Mutating an antibody Fv against a cold shock domain protein

The target is a cold shock domain-containing protein from Gammaproteobacteria: MEDPEYYKGIINTYNHLKGFGFIRREKGKDVFFFFEDFIERNANITIGDTVKFIIEKKPKGPRAFKIEVVSGIDQH

The starting Fv, with heavy (HC) and light (LC) chains each numbered sequentially, is: VH: QVQLVQSGAEVKKPGSSVKVSCKASGYTSSFVNAHWVRQAPGQGLEWIGVINVYNGLTAYNQKFKGRATITADKSTSTAYMELSSLRSEDTAVYYCARPLVRGSEYSSSLVVWGQGTLVTVSS VL: QIQLTQSPSSLSASVGDRVTITCSASSSVSYIYWYQQKPGKAPKAWIYKTSYLESGVPSRFSGSGSGTDYTLTISSLQPEDFATYYCQQDENYIYTFGGGTKVEIK

Here is the predicted structure of the unmutated complex.
Amino acid sequence: MEDPEYYKGIINTYNHLKGFGFIRREKGKDVFFFFEDFIERNANITIGDTVKFIIEKKPKGPRAFKIEVVSGIDQH
Amino acid sequence: QVQLVQSGAEVKKPGSSVKVSCKASGYTSSFVNAHWVRQAPGQGLEWIGVINVYNGLTAYNQKFKGRATITADKSTSTAYMELSSLRSEDTAVYYCARPLVRGSEYSSSLVVWGQGTLVTVSS
Amino acid sequence: QIQLTQSPSSLSASVGDRVTITCSASSSVSYIYWYQQKPGKAPKAWIYKTSYLESGVPSRFSGSGSGTDYTLTISSLQPEDFATYYCQQDENYIYTFGGGTKVEIK
Repeated sequence: MEDPEYYKGIINTYNHLKGFGFIRREKGKDVFFFFEDFIERNANITIGDTVKFIIEKKPKGPRAFKIEVVSGIDQH
Repeated sequence: QVQLVQSGAEVKKPGSSVKVSCKASGYTSSFVNAHWVRQAPGQGLEWIGVINVYNGLTAYNQKFKGRATITADKSTSTAYMELSSLRSEDTAVYYCARPLVRGSEYSSSLVVWGQGTLVTVSS
Repeated sequence: QIQLTQSPSSLSASVGDRVTITCSASSSVSYIYWYQQKPGKAPKAWIYKTSYLESGVPSRFSGSGSGTDYTLTISSLQPEDFATYYCQQDENYIYTFGGGTKVEIK
């Protein structure tokens, strides 16, 4: 059993009415997320935040899960 | 597996208000939006508005702004639509409906519908 | 708000006929969604994002179009296709529906 591979990206878009958005990566497609995909319940979702997450492949493209905001000063 | 169950039929007098409820049951983790759509007898579908049931944000058909109020109670998984200053042309079946997130895609298609609530406005 | 005009408002056709319903938007939209409604029943989602069939929709149905002009086509009409069909859009978060097209079987 492999540990999941974590990625980093920046929240590029978020639709507050519909509850979904996209994370921009350095390489690859933008990654779809739903607001429930954050680990923290009621996470404050802010465009421009750096996040870490895992990816699951779906028929229409990748989806992010277990999303956490990372510190901007100490990000890697 | 998701069901939307609406409150029962109502008969109202002109000038009064009606509040229709819509309770979601079953698997709901892919749902965030509740929509209200009405259909007068023999007529087409007319969208009233939408709510994000988690943060309370709404959008309304301009025709109903000032008369329609959409609210939600997350703890009971219930959405509500209240229509005030009722007139005879408000006689219709009122539906709640919800879109789904599918894998990595939000679709605006209203895939789950309640059974409808007949509201009759008559003198 | 974007208005959707469906044509025709009603039609009558024989089993096996090819049926085409149009939906014209007052300004450009990204997608059109289609619903089937039978008398006394709630609408059913039928085609999403212009061309994708909802689960359980027969392959004789198809959707196409872009910009302002969209169509729903039934390649070989069946008796169970008797219904009213509605198009819908949600550009800028405001939903609108077309006026409907009633399909009757001769």

All structures and effects described here are computed predictions, not measurements, and real binding may differ.

The first design is HC Y106→M + HC S108→Q + LC D90→W, and predicted affinity falls sharply against the starting Fv, our initial reference. The original residues converge on target K18: the tyrosine lies against it and target F20, the serine hydrogen-bonds to it, and the aspartate forms a salt bridge. The variant cannot be placed reliably, plausibly because the lysine loses its partners together.

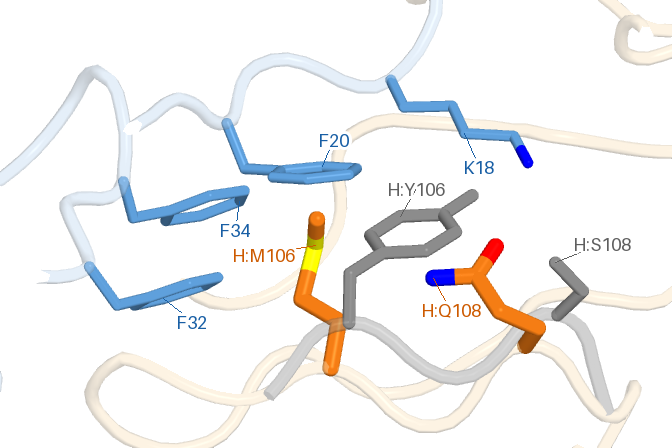
HC Y106→M + HC S108→Q overlaid on the reference pose near target K18, F20, F32 and F34, with old side chains gray, new ones orange and target residues blue. In every panel, a dashed line is a polar contact in that particular model; a bond that most other predictions lack is treated as absent in the text.

HC N52→F + HC Y106→L comes out far behind in the prediction. HC N52 hydrogen-bonds to the backbone of target H16 and L17, which a phenylalanine side chain cannot do, and leucine lacks the flat ring that met target K18 and F20. With no dependable pose, either loss could be responsible.

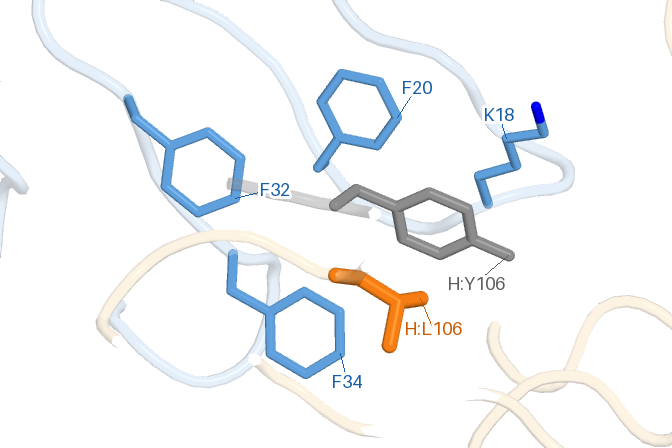
HC Y106→L overlaid on the reference pose near target K18 and F20.

For HC V32→F + HC Y54→N, the predicted effect is positive. HC F32 gives up valine's contact with target K18 but keeps target F34 and F35, whose rings may suit an aromatic partner. HC N54 still touches target F35, and although the tyrosine's hydrogen bond to target E36 disappears, HC S30 now bonds to that glutamate. The two mutations share the credit and pass into the new reference.

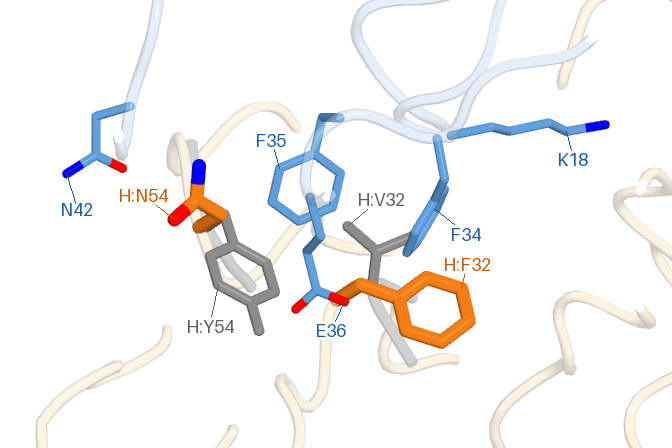
HC V32→F + HC Y54→N with target K18, F34, F35 and E36.

HC F32→Y + LC Y52→N + LC Y95→T leaves predicted affinity about the same. Tyrosine at HC 32 meets target F34 and F35 as phenylalanine does. LC N52 loses the old contact with target K60, while LC 95 has no consistent target contact either way. The changes seem tolerated, unless their effects cancel, and the reference stays.

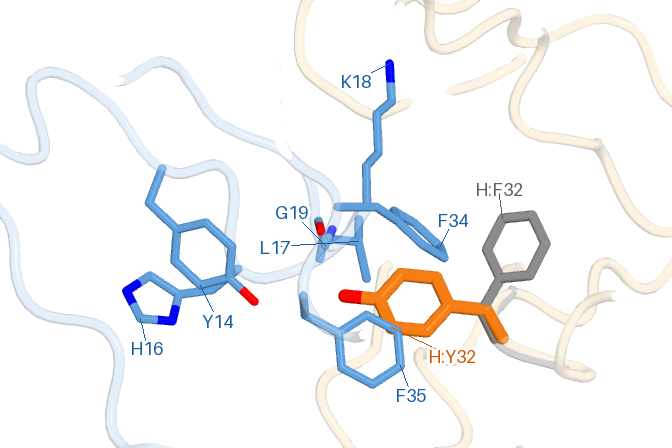
HC F32→Y among target residues including K18, F34 and F35.

With HC L57→E + LC Y52→N, predicted affinity decreases greatly. In the reference, HC L57 rests on target H16 and LC Y52 on target K60; the variant's placement is uncertain. Since the previous design tolerates the same LC mutation, suspicion falls on putting a charge where leucine covered the histidine ring.

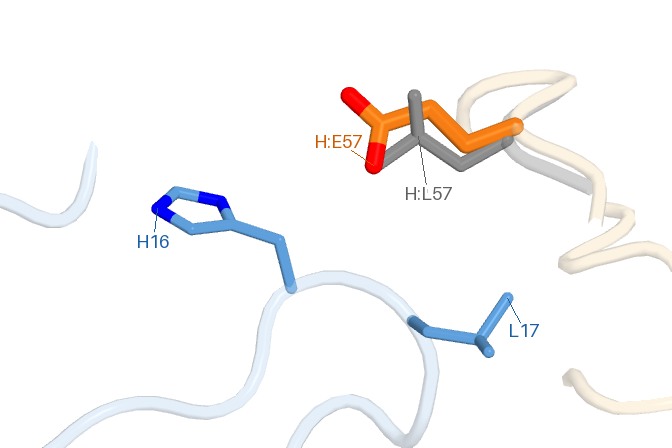
HC L57→E overlaid on the reference pose beside target H16 and L17.

The predicted effect of HC S104→N + LC D90→Y is strongly negative. The small HC S104 fits among target F32, K58 and R63 and hydrogen-bonds to the backbone of target G61. Asparagine may crowd that space, while tyrosine at LC 90 removes a negative charge facing target K18. No trustworthy pose emerges to separate these explanations.

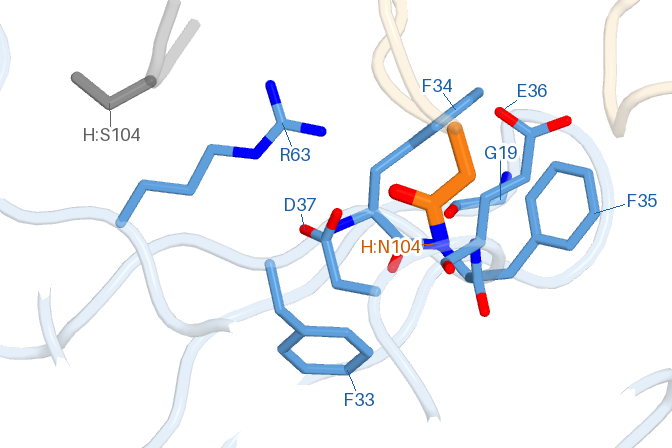
HC S104→N overlaid on the reference pose, with target residues including F34, F35 and R63.

Next is HC N54→T + HC V101→I + LC Y93→Q, and predicted affinity rises. Threonine keeps the contact with target F35. Isoleucine sits on target F32 and F34 as valine did, perhaps covering the rings better with its extra carbon. In the reference LC Y93 simply leans on target N15 and L17, whereas glutamine hydrogen-bonds to N15 and still touches L17. All three mutations carry forward, their individual contributions unknown.

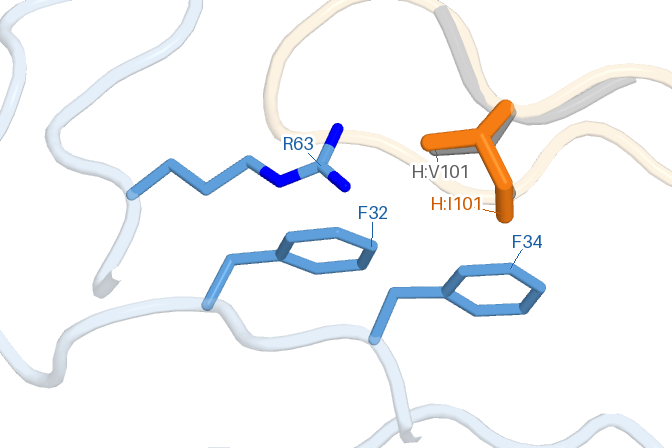
HC V101→I with target F32, F34 and R63.

HC T54→N + LC Q93→D comes out ahead in the prediction and becomes the reference. HC 54 returns to asparagine, still against target F35. LC D93 preserves the hydrogen bond to target N15 and the contact with L17, and joins LC D90 in salt-bridging target K18. That added charge pairing is the likeliest explanation, though it is not tested alone.

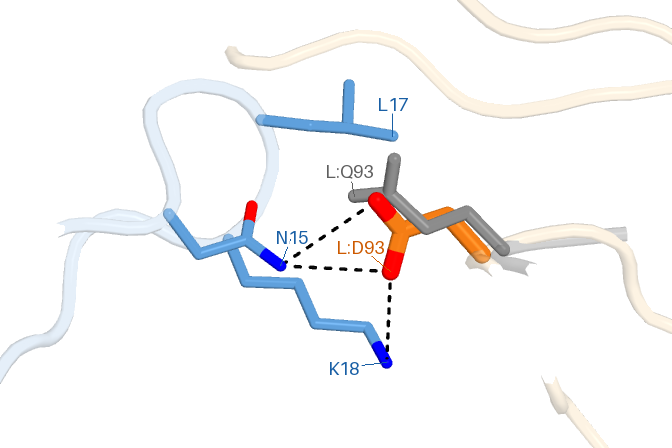
LC Q93→D with target N15, L17 and K18.

HC S104→L + HC Y106→E makes predicted affinity fall steeply. Leucine touches target F32, K60 and G61 but lacks serine's bond to the G61 backbone, and neighboring HC G103 loses its backbone bond to target R63. Glutamate only grazes target F20 and F32, where tyrosine lay against K18 and F20. This third heavy-chain binding loop appears to lose both polar anchoring and close packing.

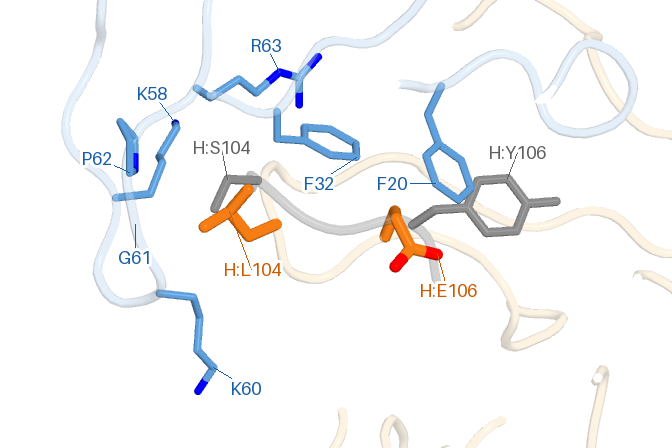
HC S104→L + HC Y106→E with target F20, F32, K60, G61 and R63.

For HC N52→I + HC E105→F, the predicted effect is heavily negative. Both mutations replace a polar partner with a hydrocarbon side chain: HC N52 bonds to the backbone of target H16 and L17, and HC E105 forms a salt bridge with target K60. Neither replacement can do that job, which may be why the complex is not confidently modelled.

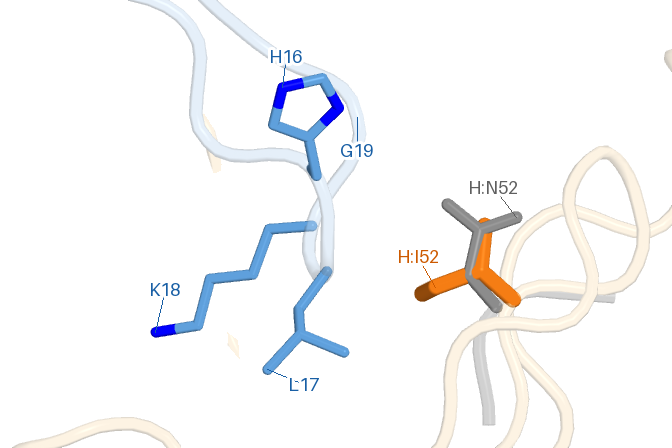
HC N52→I with target H16, L17, K18 and G19.

HC Y106→R + HC S108→D + LC D93→E finishes far behind in the prediction. Arginine contacts target K18, F20 and F32 and bonds to the K18 backbone. HC D108 gains a salt bridge to that lysine, which serine hardly reached, while LC E93 loses its own but retains target N15 and L17. Nearby, HC S104 and E105 add packing against target G61 and K60, respectively. These contacts do not explain so large a drop.

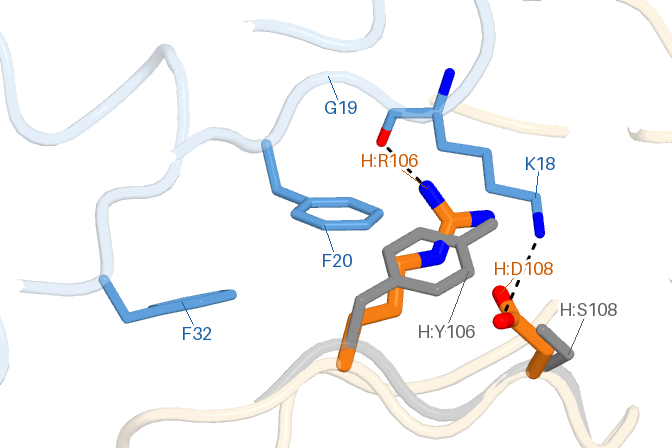
HC Y106→R + HC S108→D with target K18, G19, F20 and F32.

With HC S104→G + LC D90→Y, predicted affinity decreases sharply, and the binding geometry is unresolved. Glycine removes the side chain nestled among target F32, K58 and R63 and may loosen the loop. Tyrosine again removes the LC D90 salt bridge to target K18, so that shared mutation could account for both this result and the one with HC S104→N.

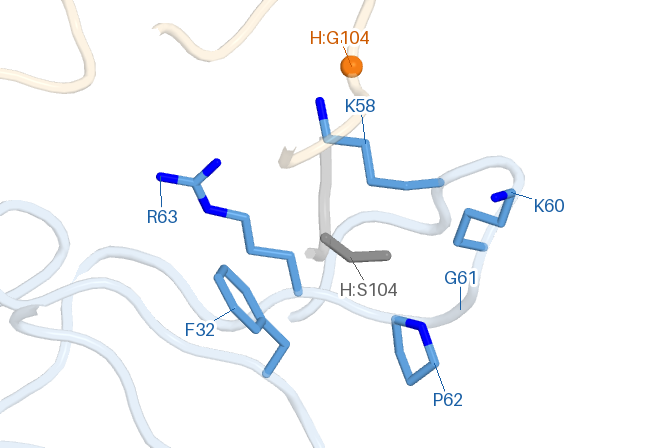
HC S104→G overlaid on the reference pose near target F32, K58, G61 and R63.

HC N33→Y + HC Y106→K has a large negative predicted effect. HC N33 hydrogen-bonds to the backbone of target L17, an approach probably too close for tyrosine. Lysine at HC 106 would replace the ring on target F20 and put a positive charge beside target K18. Both ideas remain inferences, as the variant has no reliable placement.

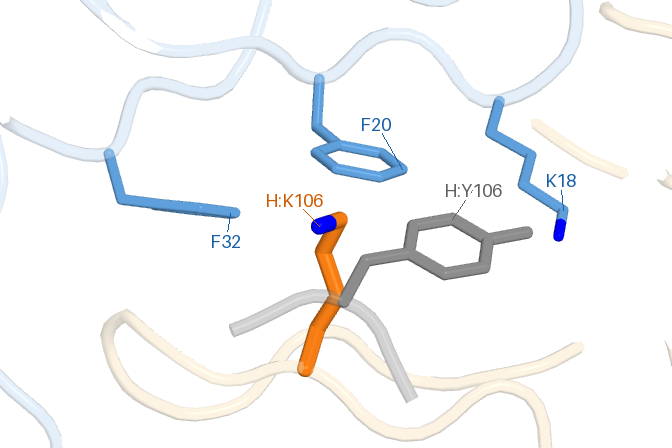
HC Y106→K overlaid on the reference pose near target K18, F20 and F32.

For HC N55→L + HC I101→L + HC Y106→E, predicted affinity falls a long way, and no convincing pose is found. Leucine cannot reproduce the side-chain bond from HC N55 to the target H16 backbone, and at HC 101 it would present a different shape to target F32 and F34. Losing the HC Y106 ring from target K18 and F20 may also contribute.

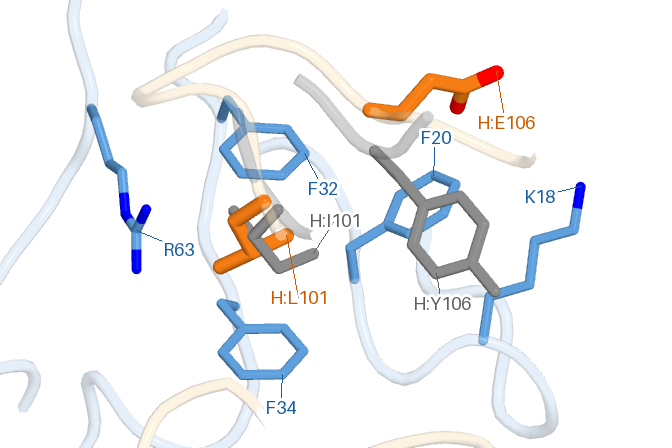
HC Y106→E + HC I101→L with target K18, F20, F32 and F34.

HC S30→Y + HC F32→N + HC I101→Y comes out behind in the prediction. HC Y30 reaches target F34, E36 and R63, hydrogen-bonding to the latter two. HC N32 bonds to the target K18 backbone and keeps F35 but leaves F34, while HC Y101 keeps target F34 but leaves target F32. Elsewhere HC L57 and E105 gain packing, but HC K74 loses its bond to target N42 and LC Y52 parts from target K60. The new contacts apparently do not repay the disrupted ones.

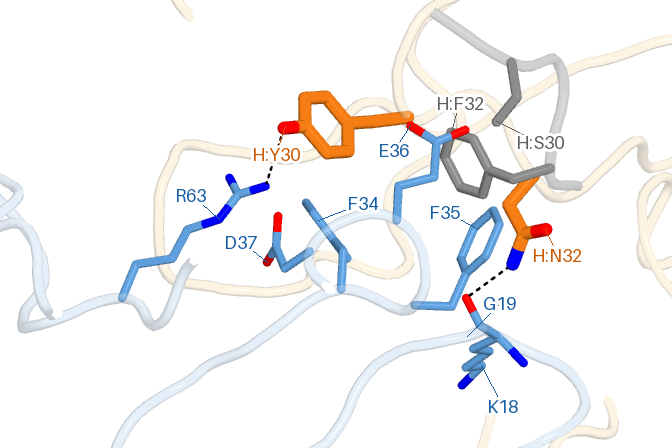
HC F32→N + HC S30→Y with target K18, F34, F35, E36 and R63.

With HC S30→K + HC G103→L + HC Y106→W, predicted affinity decreases greatly. Lysine merely brushes target E36, losing serine's hydrogen bond despite its complementary charge. Tryptophan retains target K18 and F20. Leucine keeps the backbone bond to target R63 and reaches K58 and P59, but adjacent HC S104 comes away from target F32 and R63, suggesting that added bulk displaces the loop. HC K74 also loses its bond to target N42.

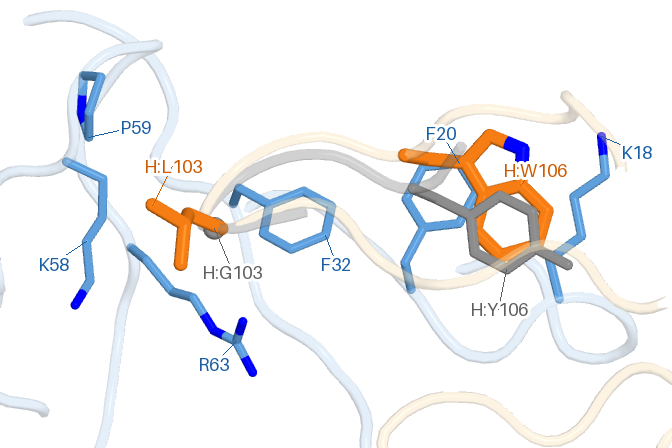
HC Y106→W + HC G103→L with target K18, F20, K58, P59 and R63.

The best design overall is HC V32→F + HC Y54→N + HC V101→I + LC Y93→D, far ahead of the start in the prediction and with a confidently modelled interface: VH: QVQLVQSGAEVKKPGSSVKVSCKASGYTSSFFNAHWVRQAPGQGLEWIGVINVNNGLTAYNQKFKGRATITADKSTSTAYMELSSLRSEDTAVYYCARPLIRGSEYSSSLVVWGQGTLVTVSS VL: QIQLTQSPSSLSASVGDRVTITCSASSSVSYIYWYQQKPGKAPKAWIYKTSYLESGVPSRFSGSGSGTDYTLTISSLQPEDFATYYCQQDENDIYTFGGGTKVEIK

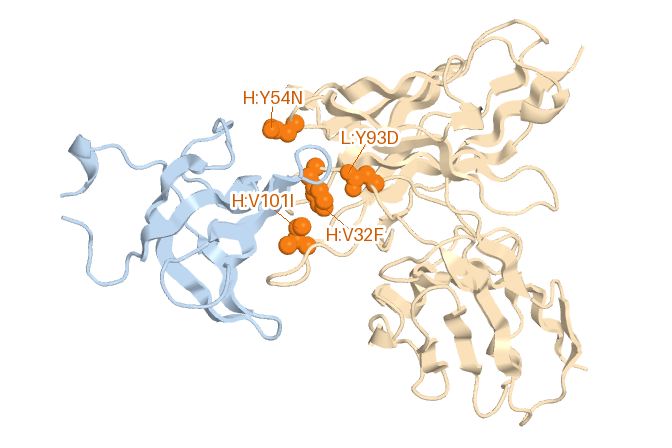
The final complex, with the target pale blue, the binder pale orange and side chains that differ from the start as orange spheres.

The predictions favor hydrophobic cover for the target's exposed phenylalanines: an aromatic ring at HC 32 against target F34 and F35, isoleucine at HC 101 against target F32 and F34, and tyrosine at HC 106 against target F20 and K18. They also favor aspartates at LC 90 and LC 93 to pair with target K18. Compact polar residues complete the fit, with asparagines at HC 33, 52 and 55 holding the backbone of target H16 and L17, HC S30 bonding to target E36, and asparagine or threonine at HC 54 beside target F35.

The predictions disfavor bulk at HC 103 and 104, a negative charge at HC 57, and the removal of backbone hydrogen bonds or the LC D90 salt bridge. Every design replacing HC Y106 falls far behind, even with tryptophan. Because mutations always come in groups, these preferences are inferred, but together they favor keeping the ring contacts and short polar anchors over reaching for extra contacts with longer side chains.